# Minibinder variants against a phage tail protein

The target was a phage tail protein from Enterobacteriaceae.

Target sequence: MAQGLQCWDSSGRLVVDLTDYSIRYMGSMSISFSAGETQKNFSFPGLTQDGSFVTIVSASLSGYTNEYYCRSYNGGFTAYRLPTSGGPAITFNIEAYNFQ

Starting binder sequence: SMLEDIARQFAKDNGYEIIDIQEAFNKKKNRKVVALQIKQPGKPVDSLEAVKLLQDYLPDYIIILLTPNQFVSMEPQ

Modelled complex:
């Protein structure tokens, strides 16, 4: 099963057509943090503050994805580290989706 | 908000930490949508188990549940 792209109906069946939920894959990109960086903004045309989400699907260092999260804004997203200090140099692949 | 209160009760009941809550409206389905981002201390979240549990708390929402490395979704019955 692919990470980040599983949708299930209320009966527990895998839903294979995300357009029925109006969830649209918008693309992916690689993002990087230098050591000590805790927040970065990225441009991503088409994302909206209230109708998009961005998920981290892989990382260059294992075990760190639980410490980083993304929030969309109109035209992009912010990636941030929840511990506000001490982060490593690290690269993530993200995927972005619209759902409105 | 009522959505936030319900989501926090879900997380408390099931041992999850809430990272973020987004609410939207899906015009095609004429339904409210919640995108709820969670994690679990010390272990991976079982996303299928978690989304089924969350549906009991928010039965009228289209649910998008985000966990580290993946997401799952579920529509109302």
């Amino acid at each position: 099963m692919a990470q980040g792209l599983q949708c299930w109906d209320s009966s527990g069946r895998l839903v294979v057509d995300l357009t029925d939920y109006s969830i649209r894959y918008m693309g992916s990109m690689s993002i990087s943090f230098s050591a000590g960086e805790t927040q970065k903004n990225f441009s991503f045309p088409g994302l909206t503050q209230d109708g998009s989400f961005v998920t981290i699907v892989s990382a260059s260092l294992s075990g760190y994805t639980n410490e980083y999260y993304c929030r969309s804004y109109n035209g992009g997203f912010t990636a941030y580290r929840l511990p506000t200090s001490g982060g490593p140099a690290i690269t993530f692949n993200i995927e972005a989706y619209n759902f409105q | 908000s009522m959505l936030e209160d319900i989501a926090r009760q879900f997380a408390k009941d099931n041992g999850y930490e809430i990272i973020d809550i987004q609410e939207a409206f899906n015009k095609k389905k004429n339904r409210k949508v919640v995108a709820l981002q969670i994690k679990q201390p010390g272990k991976p979240v079982d996303s299928l188990e978690a989304v089924k549990l969350l549906q009991d708390y928010l039965p009228d929402y289209i649910i998008i549940l985000l966990t580290p490395n993946q997401f799952v979704s579920m529509e109302p019955q």

All structures and binding effects described here were predicted by computation, and none was measured.

## The binder's outer strands and nearby positions

Round 1 tested p.Phe71Glu in the binder's fourth strand, where phenylalanine lay against target Gly4, Leu5, Phe53 and Tyr97. The variant ranked worse than the starting design and could not be placed reliably on the target. A carboxylate was probably a poor substitute for an aromatic ring in this largely nonpolar patch.

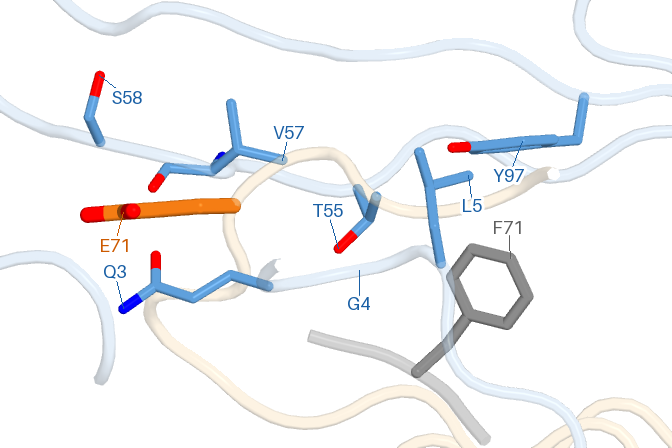
The p.Phe71Glu variant is overlaid on the earlier pose, with the old side chain gray, the new one orange, and target residues including Gly4, Leu5 and Tyr97 blue. These views use one predicted model apiece and draw its polar contacts as dashes; only those that persist from model to model count as bonds in the text.

In round 2, p.Asp20Leu replaced a first-strand aspartate that formed a salt bridge with target Arg71. The predicted effect was negative. No dependable binding arrangement emerged, plausibly because leucine could not pair with the arginine's charge.

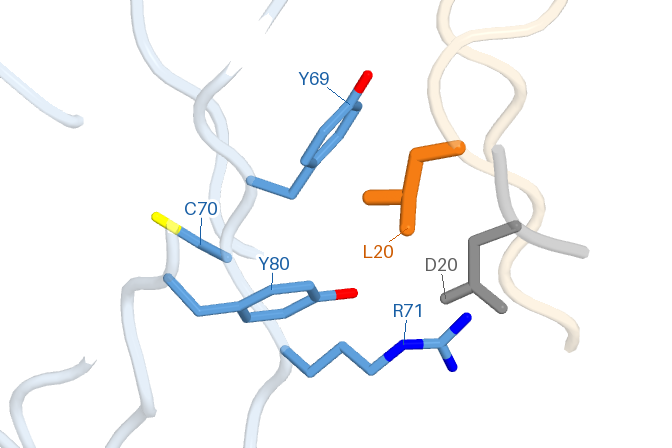
The p.Asp20Leu mutation is shown with target Tyr69, Cys70, Arg71 and Tyr80.

Round 3 introduced p.Met74Phe in the fourth strand, where methionine touched target Asp9 and Ser10. The calculation disfavored it and left the binder's placement uncertain. A rigid ring may have fitted beside these polar residues less easily than flexible methionine.

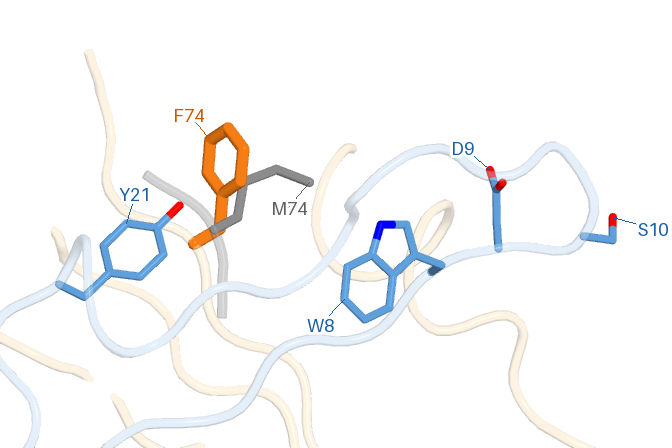
Target Trp8, Asp9, Ser10 and Tyr21 appear with p.Met74Phe.

Round 4 applied p.Pro76Ile to a binder loop residue with no consistent target contact. This variant ranked worse, and its position on the target was unresolved. Contacts did not explain the result, although proline may have usefully restrained the backbone.

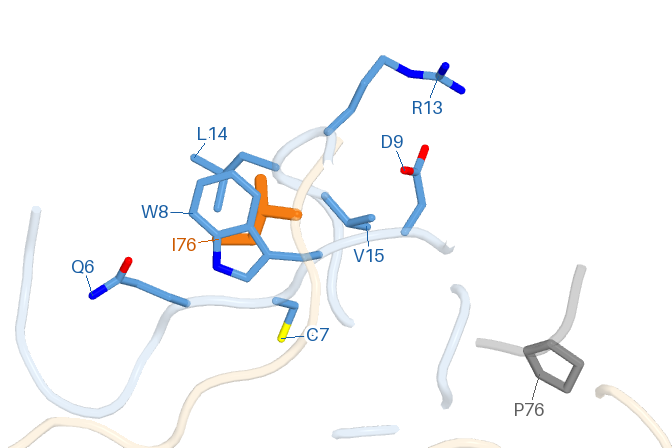
The p.Pro76Ile variant is superimposed on the earlier pose, with target residues including Trp8, Asp9 and Arg13.

In round 5, p.Leu48Ile altered a leucine in the binder's second helix that rested against target Trp8. The mutation was predicted to impair binding, so the starting design remained the running best. No reliable complex was obtained; isoleucine's branching next to the backbone may have suited the helix or the contact less well.

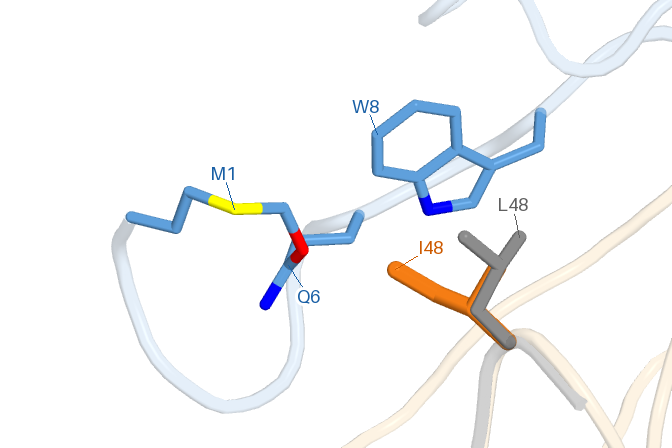
The p.Leu48Ile variant is laid onto the earlier pose with target Met1, Gln6 and Trp8.

## Around target Phe53 and Phe99

Round 6 tested p.Ala35Val in the second strand, where alanine only grazed target Phe99. The variant ranked far better and became the running best. Valine made full contact with that ring, suggesting that its extra methyl groups filled a nonpolar gap. Elsewhere, binder Lys39 reached target Asn66, while binder Gln22 lost a hydrogen bond to the backbone of target Ser52.

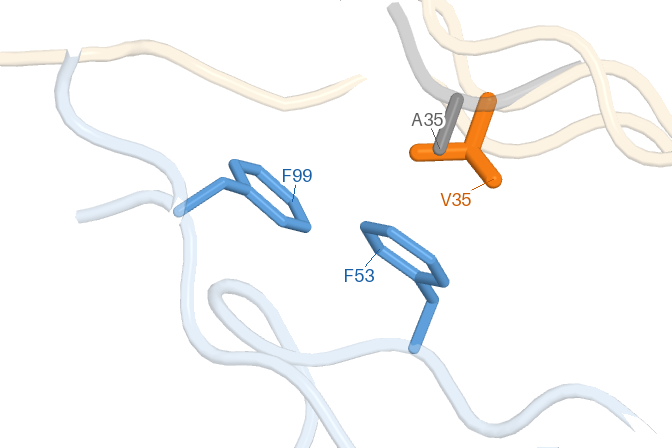
The p.Ala35Val mutation is shown with target Phe53 and Phe99.

In round 7, p.Ile64Glu replaced a third-strand isoleucine nestled against target Ile23, Phe53 and Phe99. The predicted effect was strongly negative, and isoleucine was kept. The variant had no well-defined placement, probably reflecting the cost of burying a charge among hydrophobic side chains.

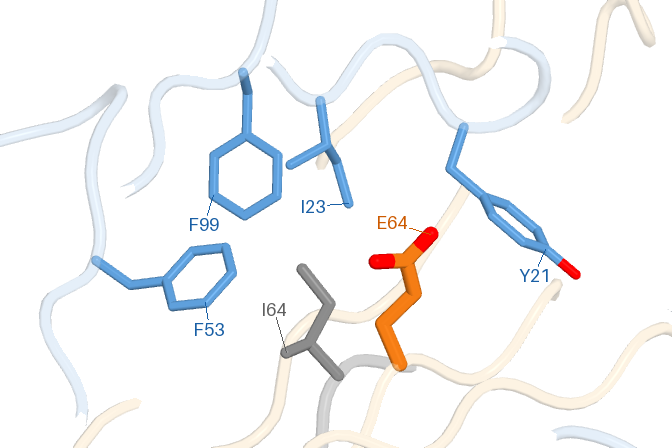
Target Tyr21, Ile23, Phe53 and Phe99 are drawn with p.Ile64Glu.

Round 8 introduced p.Leu66Ile on the same strand, where leucine touched target Phe53. The calculation favored this mutation, and it joined Val35 in the running best. Isoleucine contacted both Phe53 and Thr55 of the target, and the binder shifted. Binder Lys39 gained a salt bridge with target Glu67, whereas binder Lys29 and Glu75 lost their respective contacts with target Asp20 and Tyr21. Because the two side chains are isomers, the benefit probably came from shape and the accompanying repositioning.

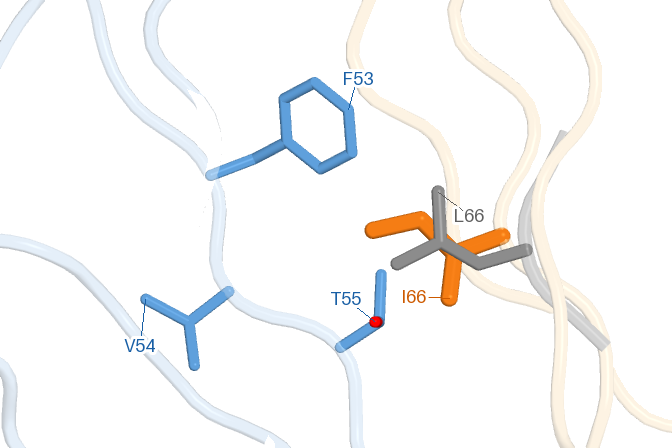
The p.Leu66Ile mutation appears with target Phe53, Val54 and Thr55.

Round 9 examined p.Ala24Lys in the first strand, where alanine lay against target Phe99. It was predicted to improve binding greatly and was carried forward. Lysine touched target Asp50 and Phe99 and formed hydrogen bonds with target Ser72 and the backbone at Gln49 and Ser52. Its long hydrocarbon stem apparently preserved the aromatic contact while delivering an amino group to polar partners.

The pose shifted again. Binder Gln22 gained a hydrogen bond to the backbone of target Cys70, binder Asn26 met target Phe99, and the backbone of binder Lys27 hydrogen-bonded to target Gln100. Binder Asp20, Val35 and Ile66 lost their packing against target Arg71, Phe99 and Phe53, respectively, so the outcome may have reflected this wider rearrangement too.

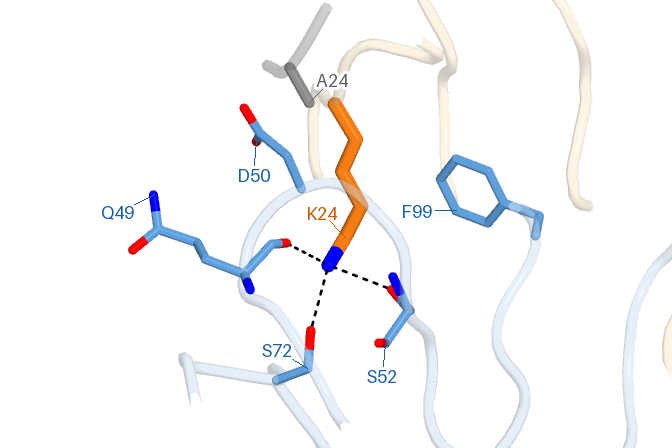
The p.Ala24Lys mutation is shown with target Gln49, Asp50, Ser52, Ser72 and Phe99.

## Polar contacts and the target's chain ends

In round 10, p.Lys28Leu changed a binder loop lysine that touched target Gln100. The ranking was essentially unchanged, and the mutation was not adopted. Leucine made the same contact, suggesting that the charge mattered little here.

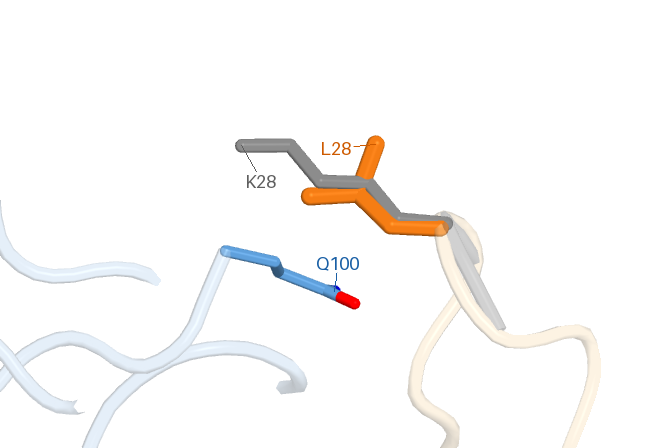
Target Gln100 is drawn with p.Lys28Leu.

Round 11 tested p.Gln22Glu in the first strand, where glutamine contacted target Arg71 and hydrogen-bonded to the backbone of target Cys70. The predicted effect was neutral, so glutamine stayed. Glutamate remained against the arginine but lost the hydrogen bond, and binder Lys28 and Val35 lost contact with target Gln100 and Phe53, respectively. Charge attraction may have offset these losses, although no new salt bridge appeared.

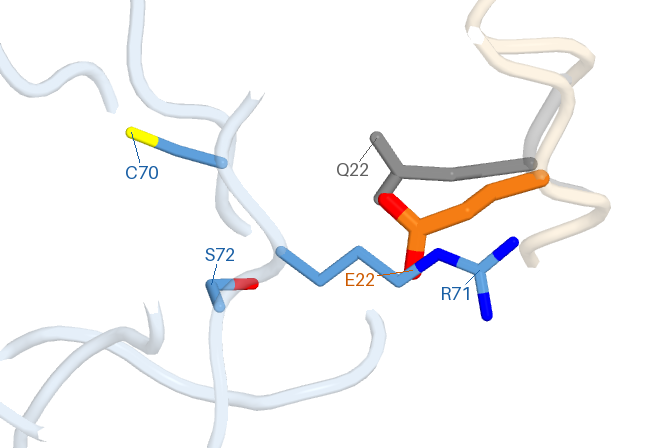
The p.Gln22Glu mutation appears with target Cys70, Arg71 and Ser72.

Round 12 introduced p.Lys39Ile in the second strand, where lysine rested against target Asn66. The variant ranked about level with the running best and was set aside. Isoleucine kept that contact while binder Ile19 and Pro68 lost theirs with the same asparagine, suggesting a tolerant part of the interface.

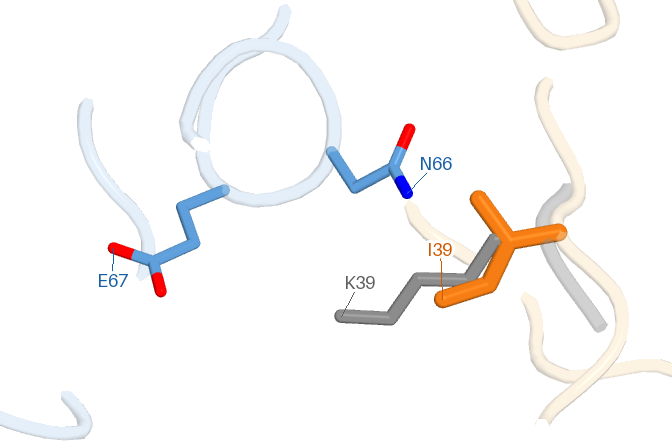
The p.Lys39Ile mutation is shown with target Asn66 and Glu67.

In round 13, p.Met74Leu replaced the fourth-strand methionine, which by then touched target Gln3. The calculation showed no clear preference, and methionine was retained. Leucine contacted target Gln3 and Leu5, and binder Gln70 reached target Asp9. Leucine may have been easier to accommodate than the phenylalanine of round 3, but the surroundings had also changed.

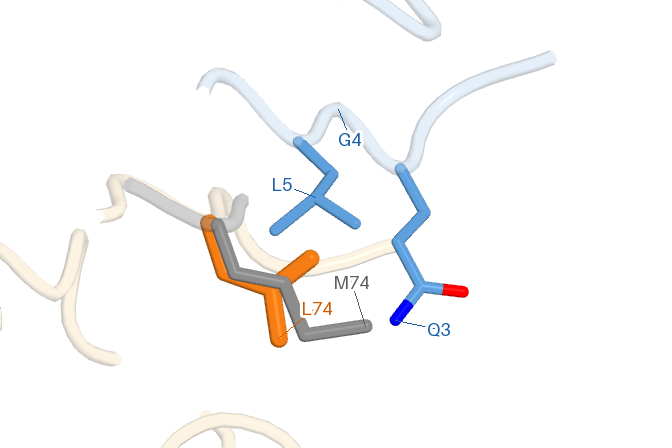
Target Gln3, Gly4 and Leu5 appear with p.Met74Leu.

Round 14 applied p.Lys24Val to the first-strand lysine, which hydrogen-bonded to target Gln49, Ser52 and Ser72 and touched Asp50 and Phe99. The variant ranked worse, leaving lysine in place. Valine kept the latter two contacts but none of the hydrogen bonds. Among other changes, binder Ile66 regained target Phe53, and binder Gln22 lost its bond to target Cys70. Together with the alanine comparison, this suggested that a small nonpolar side chain could not match lysine's reach and polar tip.

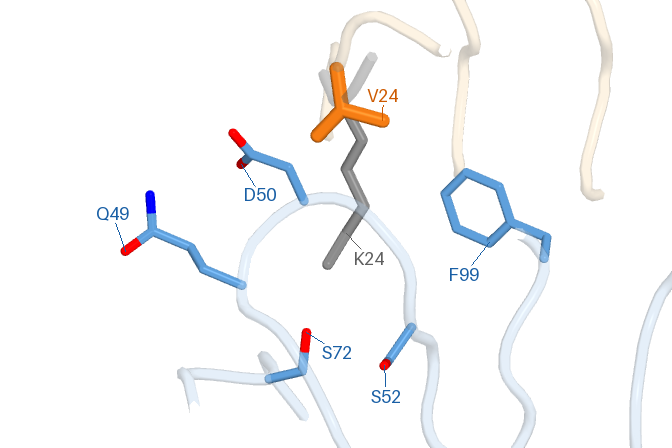
The p.Lys24Val mutation is drawn with target Gln49, Asp50, Ser52, Ser72 and Phe99.

Round 15 examined p.Asn26Ser in the first strand, where asparagine lay against target Phe99. Predicted binding hardly changed, and the running best stood. Serine preserved the contact, implying that the amide was dispensable, although binder Lys28 no longer touched target Gln100.

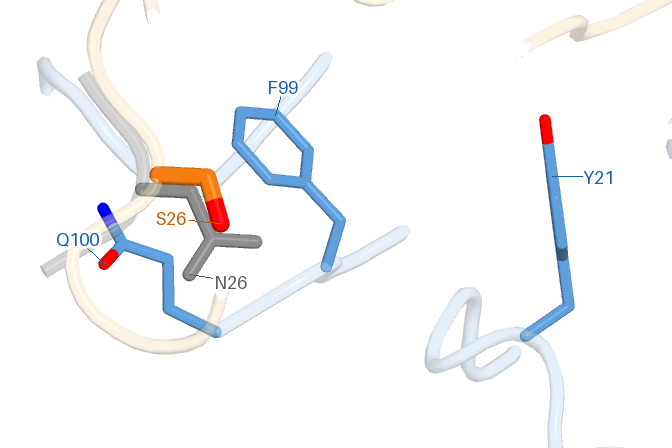
Target Tyr21, Phe99 and Gln100 are shown with p.Asn26Ser.

In round 16, p.Lys39Asn replaced the second-strand lysine beside target Asn66. The variant ranked about the same and was not kept. The new side chain maintained that contact and added a hydrogen bond, while binder Pro68 lost contact with the same target residue. As with isoleucine, this site appeared fairly indifferent to side-chain chemistry.

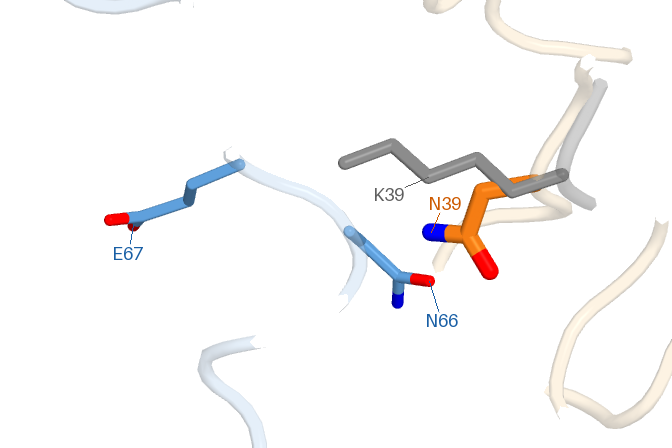
The p.Lys39Asn mutation appears with target Asn66 and Glu67.

## The whole interface

The best design came from round 9 and combined p.Ala24Lys, p.Ala35Val and p.Leu66Ile. It ranked far better than the starting design, and its interface was predicted with confidence.

Final binder sequence: SMLEDIARQFAKDNGYEIIDIQEKFNKKKNRKVVVLQIKQPGKPVDSLEAVKLLQDYLPDYIIILITPNQFVSMEPQ

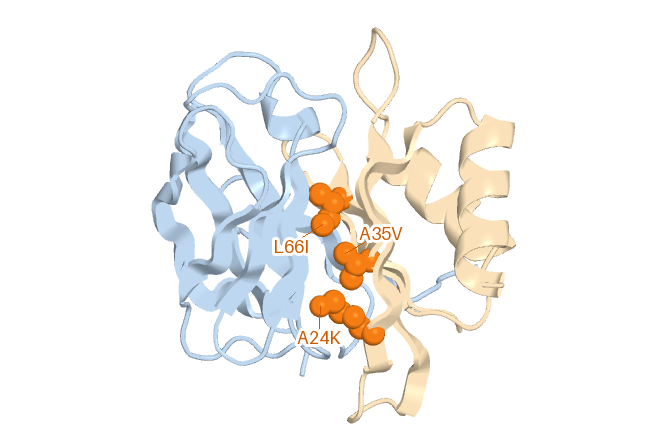
The final complex is shown with the target pale blue, the binder pale orange, and side chains that differ from the start as orange spheres.

The predictions favored a binder that covered target Phe53, Thr55 and Phe99 with hydrophobic side chains: branched Val35, Ile64 and Ile66, and aromatic Phe71. In the final model, the binder's fourth strand also paired its backbone with target Gly4, Gln6 and Trp8. Charges were favored where they had polar partners, with binder Asp20 facing target Arg71 and the long binder Lys24 donating hydrogen bonds to target Gln49, Ser52 and Ser72.

The calculations argued against glutamate at binder positions 64 and 71, leucine at 20, and short nonpolar residues at 24. In the starting design, they also disfavored isoleucine at 48 or 76 and phenylalanine at 74. Binder positions 22, 26, 28 and 39 tolerated the alternatives tested without predicted gain. Overall, the predictions favored close nonpolar packing over the target's aromatic patch, flanked by polar side chains able to reach their partners.